Client: The target is a response regulator from Bacteroidota, and the binder is a 73-residue minibinder.
Target sequence: MQQTLVGERKFFTSKPQYNWQGKVIVIAEDVDTNYLLLKSILADTHAQIFWARDGEEVISICEQNRKVDIVLMDIQMPKINGYDATAIIKNKFPGIIVIAQTAYAMPNDNVRCFEAGCDDYISKPINSTLLLQKIDSHLSAKVR
Starting binder sequence: DEEDAELEMELENIALMYELVEKSAKKSKDKKAVEKLRKLFLKAKEAFAAKNTKKFRKAIKKFIKEIEKFLKQ

Predicted complex (target, then binder):
């Protein structure tokens, strides 16, 4: 249990609270349980969440919403694969941060992600603490 | 096989969601939802071990409905 001695007692927490009010995150995911897991992890962040079920939907949402900050891109979506969708998004909207969701432990996933233009990646099964830290790092690095 | 890998990933996803709900459930009224989710997770786990895909997908569908209800509170 950690306490700070800076004049008043803080609530003890096992993980950081994030406040992303005004931020827009798109979850590009075709599998319901994958989407719901990500939504559950993000539930207390106050970010606005959009769900895209395929690569065409993620591109359409980015075209319609100029304020998209983050795309959580499942690489294994059907139809337009996530790498192709990433390339399109980064070409049209270079300011959008794309974090790829990759299959477990493939040695070349980081290379393929960066070749397509992904800004970061995270492997499945998703570690909630790591996901939140990666999103926060990228949001903090963006110009306001 | 690819189907088994997909079902295993879904099982892992609902396990993680159950853990998040259990940790976030601070009120006594949440106890029923947590217990229902626990039972559905165990049913899915049992069906996966038994290679019973039909029973597995049924448990997953029910789990999804319960999670959606919990997240809307």
Structures here are computed models, and whether a mutation helps, hurts or leaves binding unchanged was also judged by computation, not measured. The template is always the best design so far, at first the starting binder. Take L20->H, on the binder's helix 1. What does L20 touch, and how does the design fare?

Consultant: L20 rests against the target's S40 and I41. The mutation is predicted to be deleterious, so the template keeps L20. The model no longer places the binder with confidence, so H20 has no reliable contacts to read. Histidine is more polar than leucine, which probably suits I41 less well.

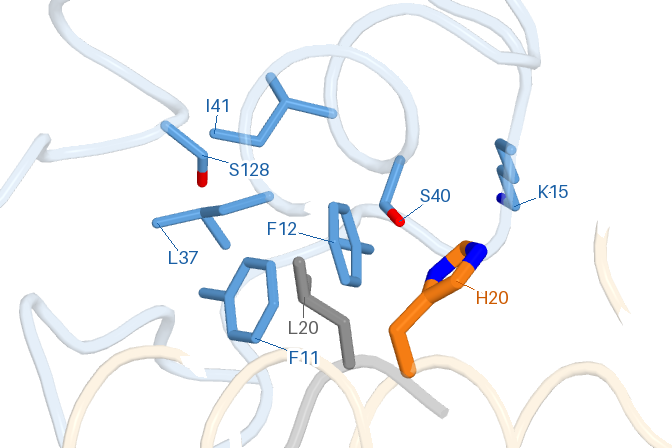
L20->H in close-up, old side chain gray, new one orange, with target residues including L37, S40 and I41 in blue. In every panel, a dashed line is a polar contact in that particular model; a bond that most other predictions lack is treated as absent in the text.

Client: Next, four together: E10->Y, N13->I and L16->I on helix 1, and E68->R on helix 3.

Consultant: In the template, E10 grazes the target's V31 and T33, N13 sits against T33 and L37 and hydrogen-bonds to N34, L16 covers L37, and E68 lies on L36. Computed binding goes down sharply, and the template is unchanged. The binding pose is lost in the model, and the four can't be separated. One plausible contributor is N13->I, since isoleucine's side chain cannot hydrogen-bond to N34.

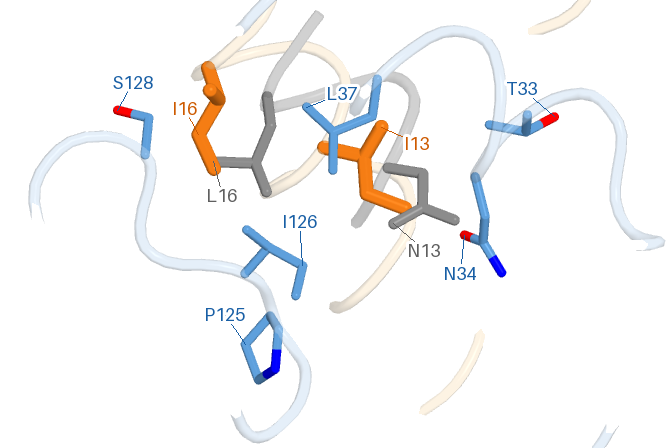
N13->I and L16->I in close-up, with the target's T33, N34 and L37.

Client: And M9->K, N13->L, L16->F and M17->Q, all on helix 1?

Consultant: M9 sits on the target's K124, N13 and L16 are as before, and M17 lies across T33, L36 and L37. By the score this design is far inferior, so none of the four is kept. Again there is no trustworthy pose. M9->K may contribute, because it brings a positive charge towards K124, which is also positive.

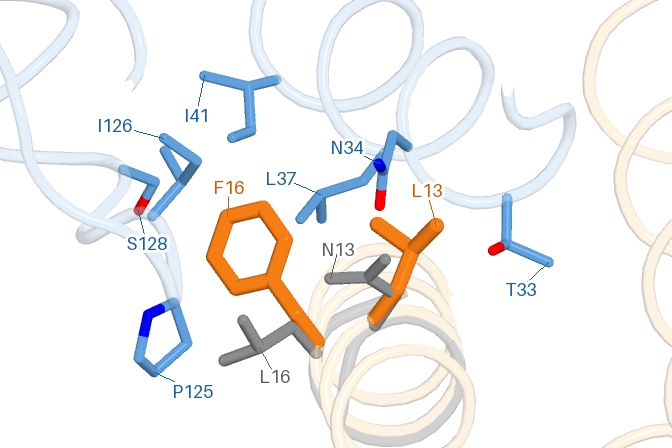
L16->F and N13->L, the variant laid onto the earlier design's pose, with the target's T33, N34 and L37.

Client: Now a single mutation on helix 3, I64->M.

Consultant: I64 packs against the target's T33 and L36. The change is predicted to be beneficial, and I64->M enters the template. M64 keeps both contacts and adds D32. Elsewhere, L71 now also reaches K39, while M17 lets go of T33. Methionine is longer and more flexible than isoleucine, which probably helps it cover more of this surface.

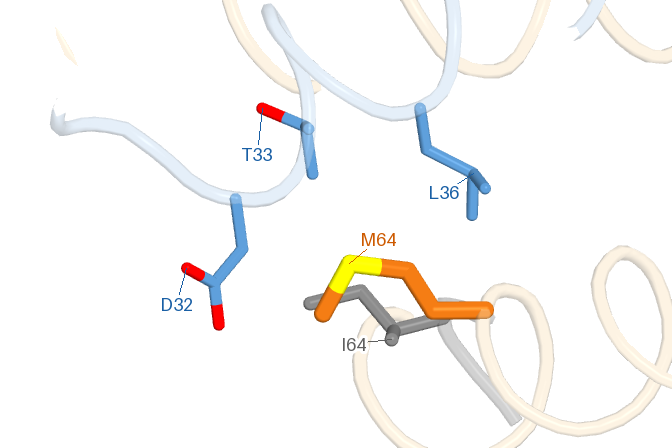
I64->M in close-up, with the target's D32, T33 and L36.

Client: With M64 in place, consider N13->Y, M17->N and K23->I on helix 1, plus I67->N on helix 3.

Consultant: N13 now hydrogen-bonds to both T33 and N34 of the target and still packs on T33 and L37. M17 covers L36 and L37, I67 covers L36, and K23 has no steady contact. Predicted affinity decreases by a wide margin, and the template stands. The model gives no dependable placement. Two of the changes put polar asparagine where greasy side chains met leucines, a likely part of the problem.

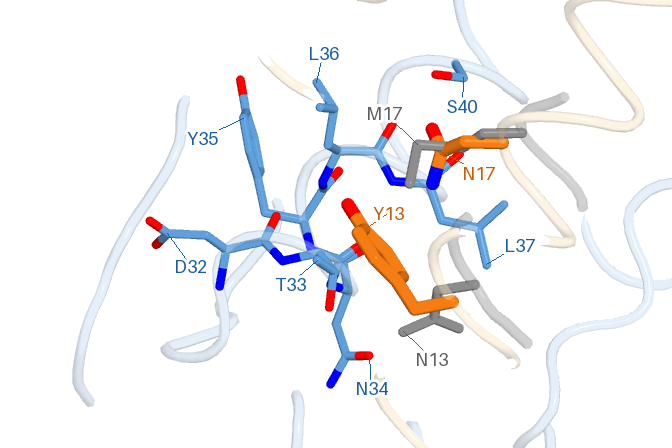
N13->Y and M17->N, the variant laid onto the earlier design's pose, with the target's T33, N34, L36 and L37.

Client: What about N13->E, L16->R, M17->A and E19->Q, again all on helix 1?

Consultant: N13, L16 and M17 make the contacts already described, centred on the target's T33, N34, L36 and L37, while E19 touches nothing steadily. The result is a large predicted loss, and the template carries on as it was. No confident interface survives. Alanine at 17 is much smaller than methionine, so it probably leaves L36 and L37 less covered, though the other changes may matter as much.

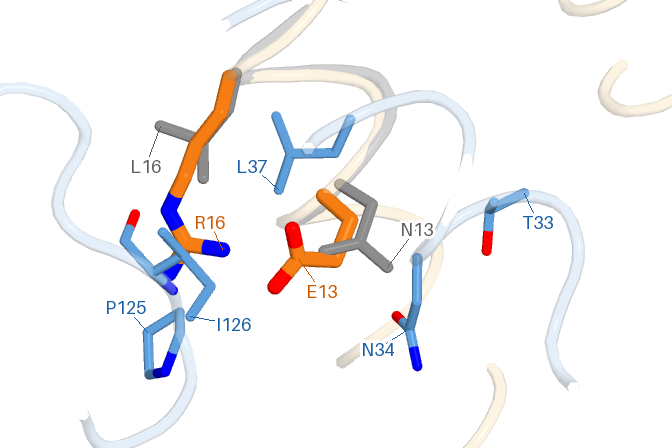
N13->E and L16->R, the variant laid onto the earlier design's pose, with the target's T33, N34 and L37.

Client: Then E12->K on helix 1, with I60->V, I67->V and L71->R on helix 3.

Consultant: E12 and I60 make only glancing contact, with the target's P125 and T33 respectively. I67 packs on L36, and L71 on K39 and S40. The combination is predicted to be strongly deleterious, and nothing is carried forward. The pose can't be relied on. L71->R sets a positive charge where the neighbour is K39, so repulsion is a reasonable suspect.

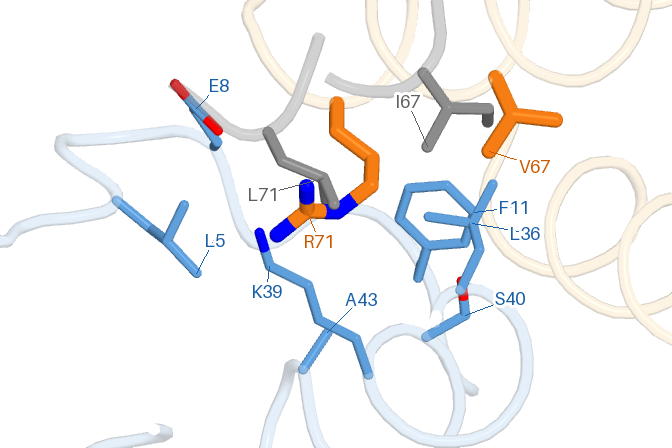
L71->R and I67->V in close-up, with the target's L36, K39 and S40.

Client: Another group: I14->L and M17->A on helix 1, M64->T and I67->M on helix 3.

Consultant: I14 brushes the target's T33, M17 covers L36 and L37, M64 spans D32, T33 and L36, and I67 sits on L36. Computed binding falls steeply, leaving the template alone. Here the contacts can be read, and the binder has shifted. A17 only grazes L37, and T64 only grazes D32 and L36. L14 and M67 hold their old contacts. I60 gains T33 and F63 gains L36, but N13 loses its bond to T33 and E68 loses L36. Shorter side chains at 17 and 64 probably weaken the greasy contact.

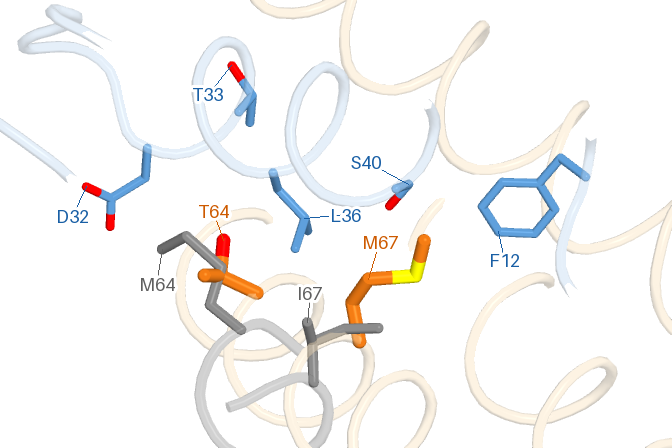
M64->T and I67->M in close-up, with the target's D32, T33 and L36.

Client: N13->S alone?

Consultant: N13 hydrogen-bonds to the target's T33 and N34 and packs on T33 and L37. The serine design is inferior by the score, so N13 stays. S13 keeps the bond to N34 and its packing on T33, but loses L37 and the bond to T33. Serine is smaller than asparagine, which likely explains the lost reach.

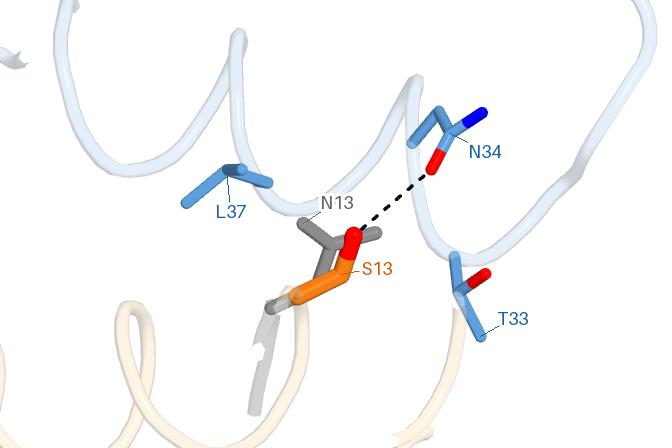
N13->S in close-up, with the target's T33, N34 and L37.

Client: Now E12->T and L16->Q on helix 1, with K54->R and I67->M on helix 3.

Consultant: E12 grazes the target's P125, L16 packs on L37, I67 packs on L36, and K54 has no steady contact. Together they give a predicted gain, and all four join the template. T12, R54 and M67 keep the contact pattern of the residues they replace. Q16 stays on L37, and its side chain adds a hydrogen bond to the backbone of I126. That polar contact, impossible for leucine's side chain, may help, but no variant isolates it.

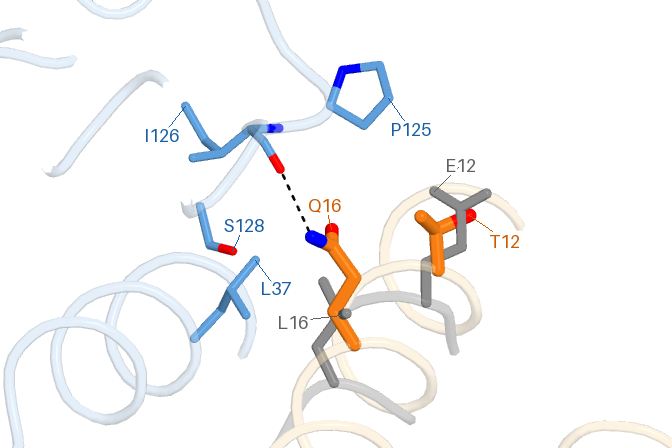
L16->Q and E12->T in close-up, with the target's L37, P125 and I126.

Client: On this new template, M9->W.

Consultant: M9 now only skims the target's N34 and K124. The mutation is predicted to be neutral, and M9 is retained. W9 does more on paper: it hydrogen-bonds to N34 and packs on K124 and P125. In exchange, N13 loses its packing on L37. The large aromatic ring probably gains surface at one spot while costing some at another.

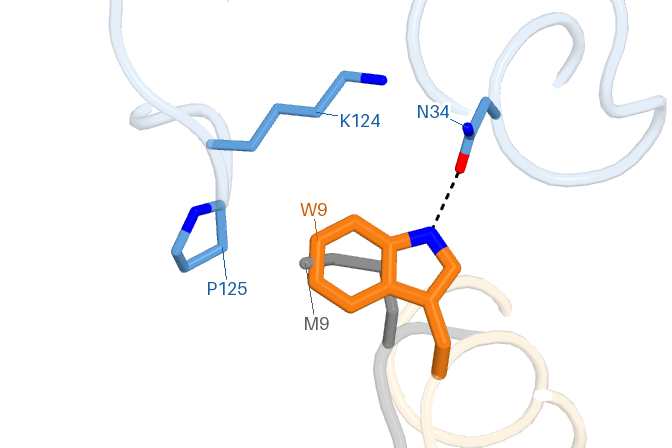
M9->W in close-up, with the target's N34, K124 and P125.

Client: M17->Y and S24->V on helix 1, K27->Y in the loop, F70->Y on helix 3?

Consultant: Only M17 has steady contacts, with the target's L36 and L37. Predicted affinity drops heavily, and the template is not updated. The model finds no reliable pose. Tyrosine is bulkier and more rigid than methionine, so it may fit poorly at 17, but the other three can't be cleared of blame.

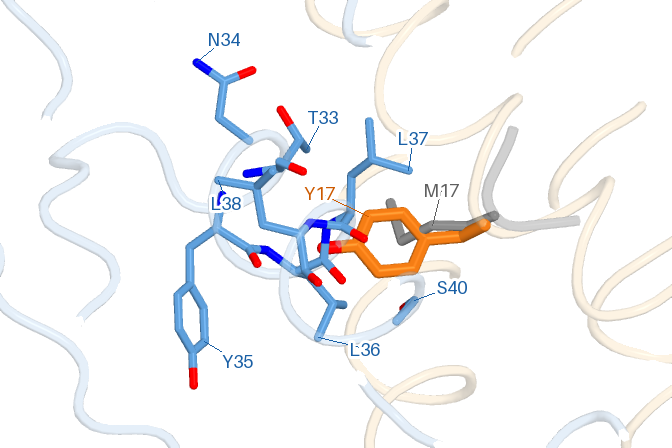
M17->Y, the variant laid onto the earlier design's pose, with the target's T33, L36 and L37.

Client: E10->P, Q16->E, L20->F and V21->A, all on helix 1.

Consultant: E10 packs on the target's T33. Q16 packs on L37 and bonds to the I126 backbone, L20 packs on S40 and I41, and V21 has no steady contact. This design is much inferior by the score and is dropped. Its placement is uncertain throughout. Proline is a poor fit within a helix, so E10->P could disturb the very helix that carries much of the interface.

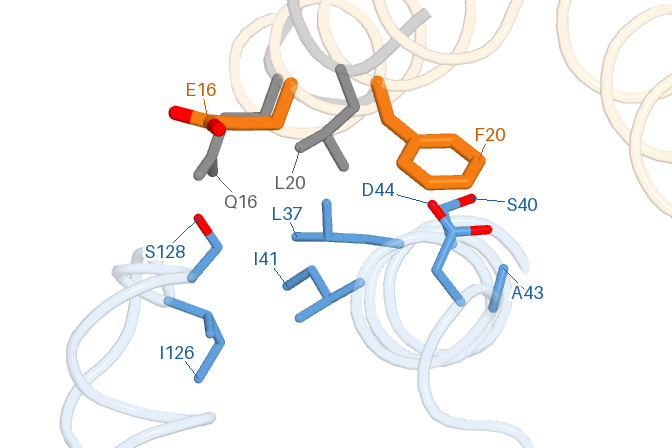
L20->F and Q16->E in close-up, with the target's L37, S40, I41 and I126.

Client: M9->S, E10->Q and S24->M on helix 1, with Q73->M at the end of the chain.

Consultant: M9 skims the target's N34 and K124, E10 packs on T33, and S24 and Q73 touch nothing steadily. Computed binding is essentially unchanged, so the template stays. S9 still skims N34 but not K124, Q10 stays on T33, M24 grazes S40, A43 and D44, and M73 remains free. The new contacts at 24 are faint, which may be why they bring no visible benefit.

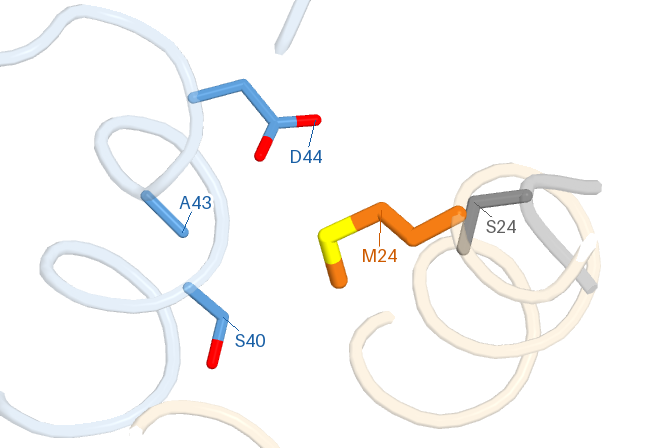
S24->M, the old binder laid onto the new pose, with the target's S40, A43 and D44.

Client: Try N13->S again, this time on the current template.

Consultant: N13 has the same contacts as before: bonds to the target's T33 and N34, packing on T33 and L37. Here the swap is predicted to be neutral, and asparagine is kept. S13 again holds N34 and T33 but gives up L37. The contact changes match the earlier test, yet the predicted cost doesn't reappear. The newer template may compensate, though the contacts don't show how.

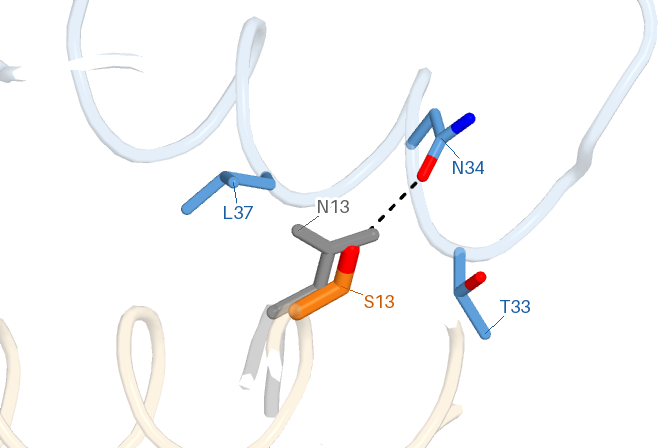
N13->S on the later template, with the target's T33, N34 and L37.

Client: M17->V and S24->Y on helix 1, I60->N and M64->I on helix 3.

Consultant: M17 covers the target's L36 and L37, M64 spans D32, T33 and L36, I60 grazes T33, and S24 is free. No real change is predicted, and the template holds. V17 keeps both leucines and adds S40. I64 keeps all three of methionine's contacts, and N60 still grazes T33. Y24 packs on F12, S14 and K15, with a backbone-to-backbone hydrogen bond to T13. I14 gains T33 and F63 gains L36, while N13 loses L37 and E68 loses L36. Valine and isoleucine are both greasy, which probably helps them stand in for methionine here.

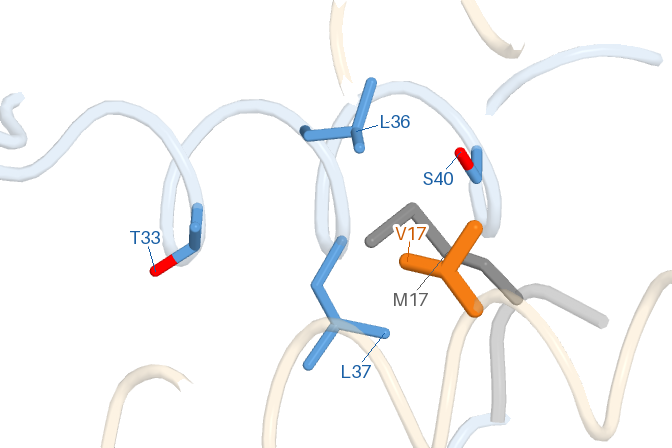
M17->V in close-up, with the target's L36, L37 and S40.

Client: E10->F, Q16->H, L20->K and K23->L, all on helix 1.

Consultant: E10 sits on the target's T33, Q16 on L37 with its bond to the I126 backbone, and L20 on S40 and I41. K23 is free. A large predicted loss follows, and the template is untouched. The binder's position can't be trusted. L20->K puts a charge where a greasy side chain met I41, a likely contributor among four.

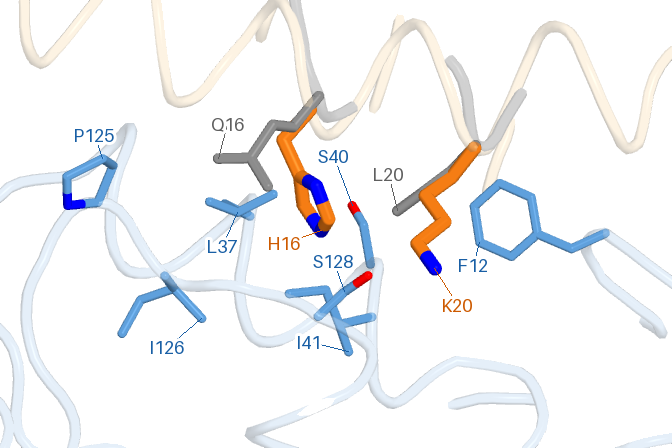
L20->K and Q16->H, the variant laid onto the earlier design's pose, with the target's L37, S40, I41 and I126.

Client: N13->T and Q16->K on helix 1, I60->L on helix 3, and Q73->F at the end.

Consultant: N13 and Q16 have the contacts just described, I60 grazes the target's T33, and Q73 is free. The design is predicted to be far worse, and the template remains. Yet much of the packing survives: T13 on T33 and L37, K16 on L37, L60 more firmly on T33, and L71 newly on L36. What disappears is N13's hydrogen bonds and Q16's bond to the I126 backbone. Losing those polar contacts may hurt, but they don't obviously account for so large a drop.

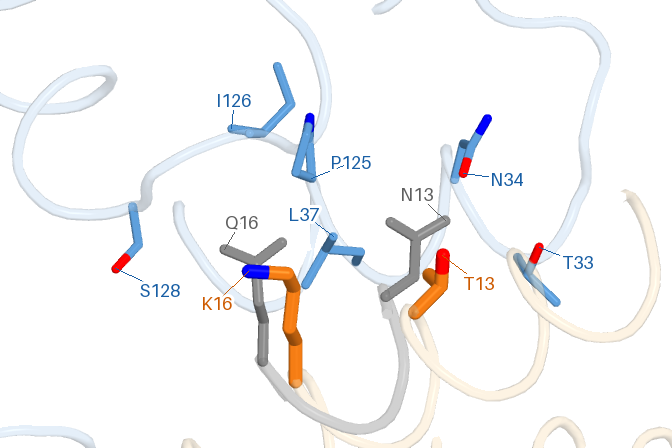
N13->T and Q16->K in close-up, with the target's T33, N34, L37 and I126.

Client: M9->Q on helix 1, K27->E in the loop, M67->H and L71->M on helix 3.

Consultant: M9 skims the target's N34 and K124, M67 packs on L36, L71 packs on K39, and K27 is free. Predicted affinity decreases greatly, so the template is kept. The binder shifts. Q9 keeps its light touch and E27 stays free, but H67 merely grazes S40, M71 merely grazes A43, and E68 loses L36. Histidine is more polar than methionine, which probably makes it a weaker partner for L36.

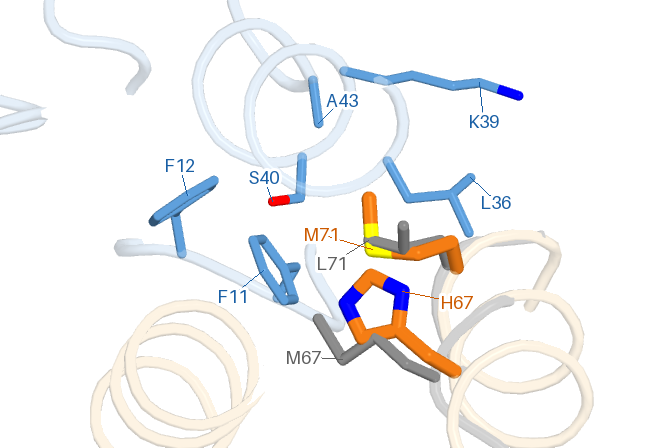
L71->M and M67->H in close-up, with the target's L36, K39, S40 and A43.

Client: Which design finishes as the best?

Consultant: The one carrying I64->M, E12->T, L16->Q, K54->R and I67->M. It is predicted to be far better than the starting binder, with a confidently modelled interface.
Final binder sequence: DEEDAELEMELTNIAQMYELVEKSAKKSKDKKAVEKLRKLFLKAKEAFAAKNTRKFRKAIKKFMKEMEKFLKQ

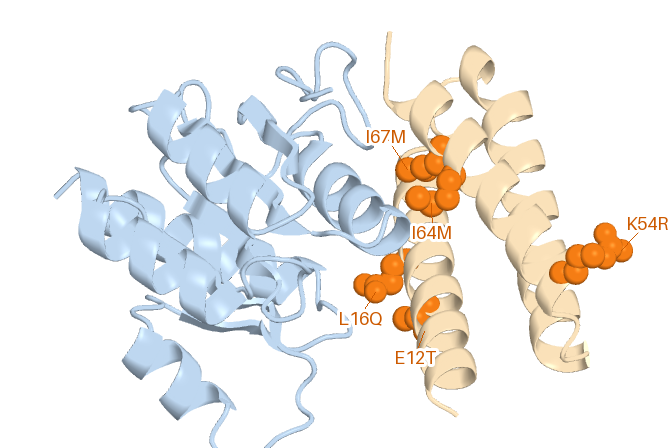
The whole final complex, target pale blue and binder pale orange, with the side chains that differ from the start as orange spheres.

Client: So what does this target want from a binder?

Consultant: The predictions favor two binder helices over the target's T33, L36 and L37, with contacts reaching S40 and I41. Binder position 64 wants a long greasy side chain. Methionine there is the clearest single gain, and isoleucine is tolerated later in a neutral group. Position 17 favors methionine, with valine acceptable in that same group, while alanine, asparagine, glutamine and tyrosine appear only in losing ones. Position 20 favors leucine: histidine alone is worse, and phenylalanine and lysine sit in losing groups. Leucine also looks best at 71, and methionine suits 67, though it appears in one losing group as well as the winning one.

Polar contacts matter too. Asparagine at 13 can bond to T33 and N34, and serine costs something on one template and nothing on another. Glutamine at 16 reaches the I126 backbone and belongs to a winning group, while glutamate, histidine and lysine there all fall in losing ones. Position 9 is more forgiving, since tryptophan alone is neutral.

What to avoid, with the doubt that grouped mutations leave, is positive charge near the target's K39 or K124, polar or charged groups facing its leucines and I41 without a partner, and proline within helix 1. Extra contacts are no guarantee either: those added at 9 and 24 bring no predicted gain.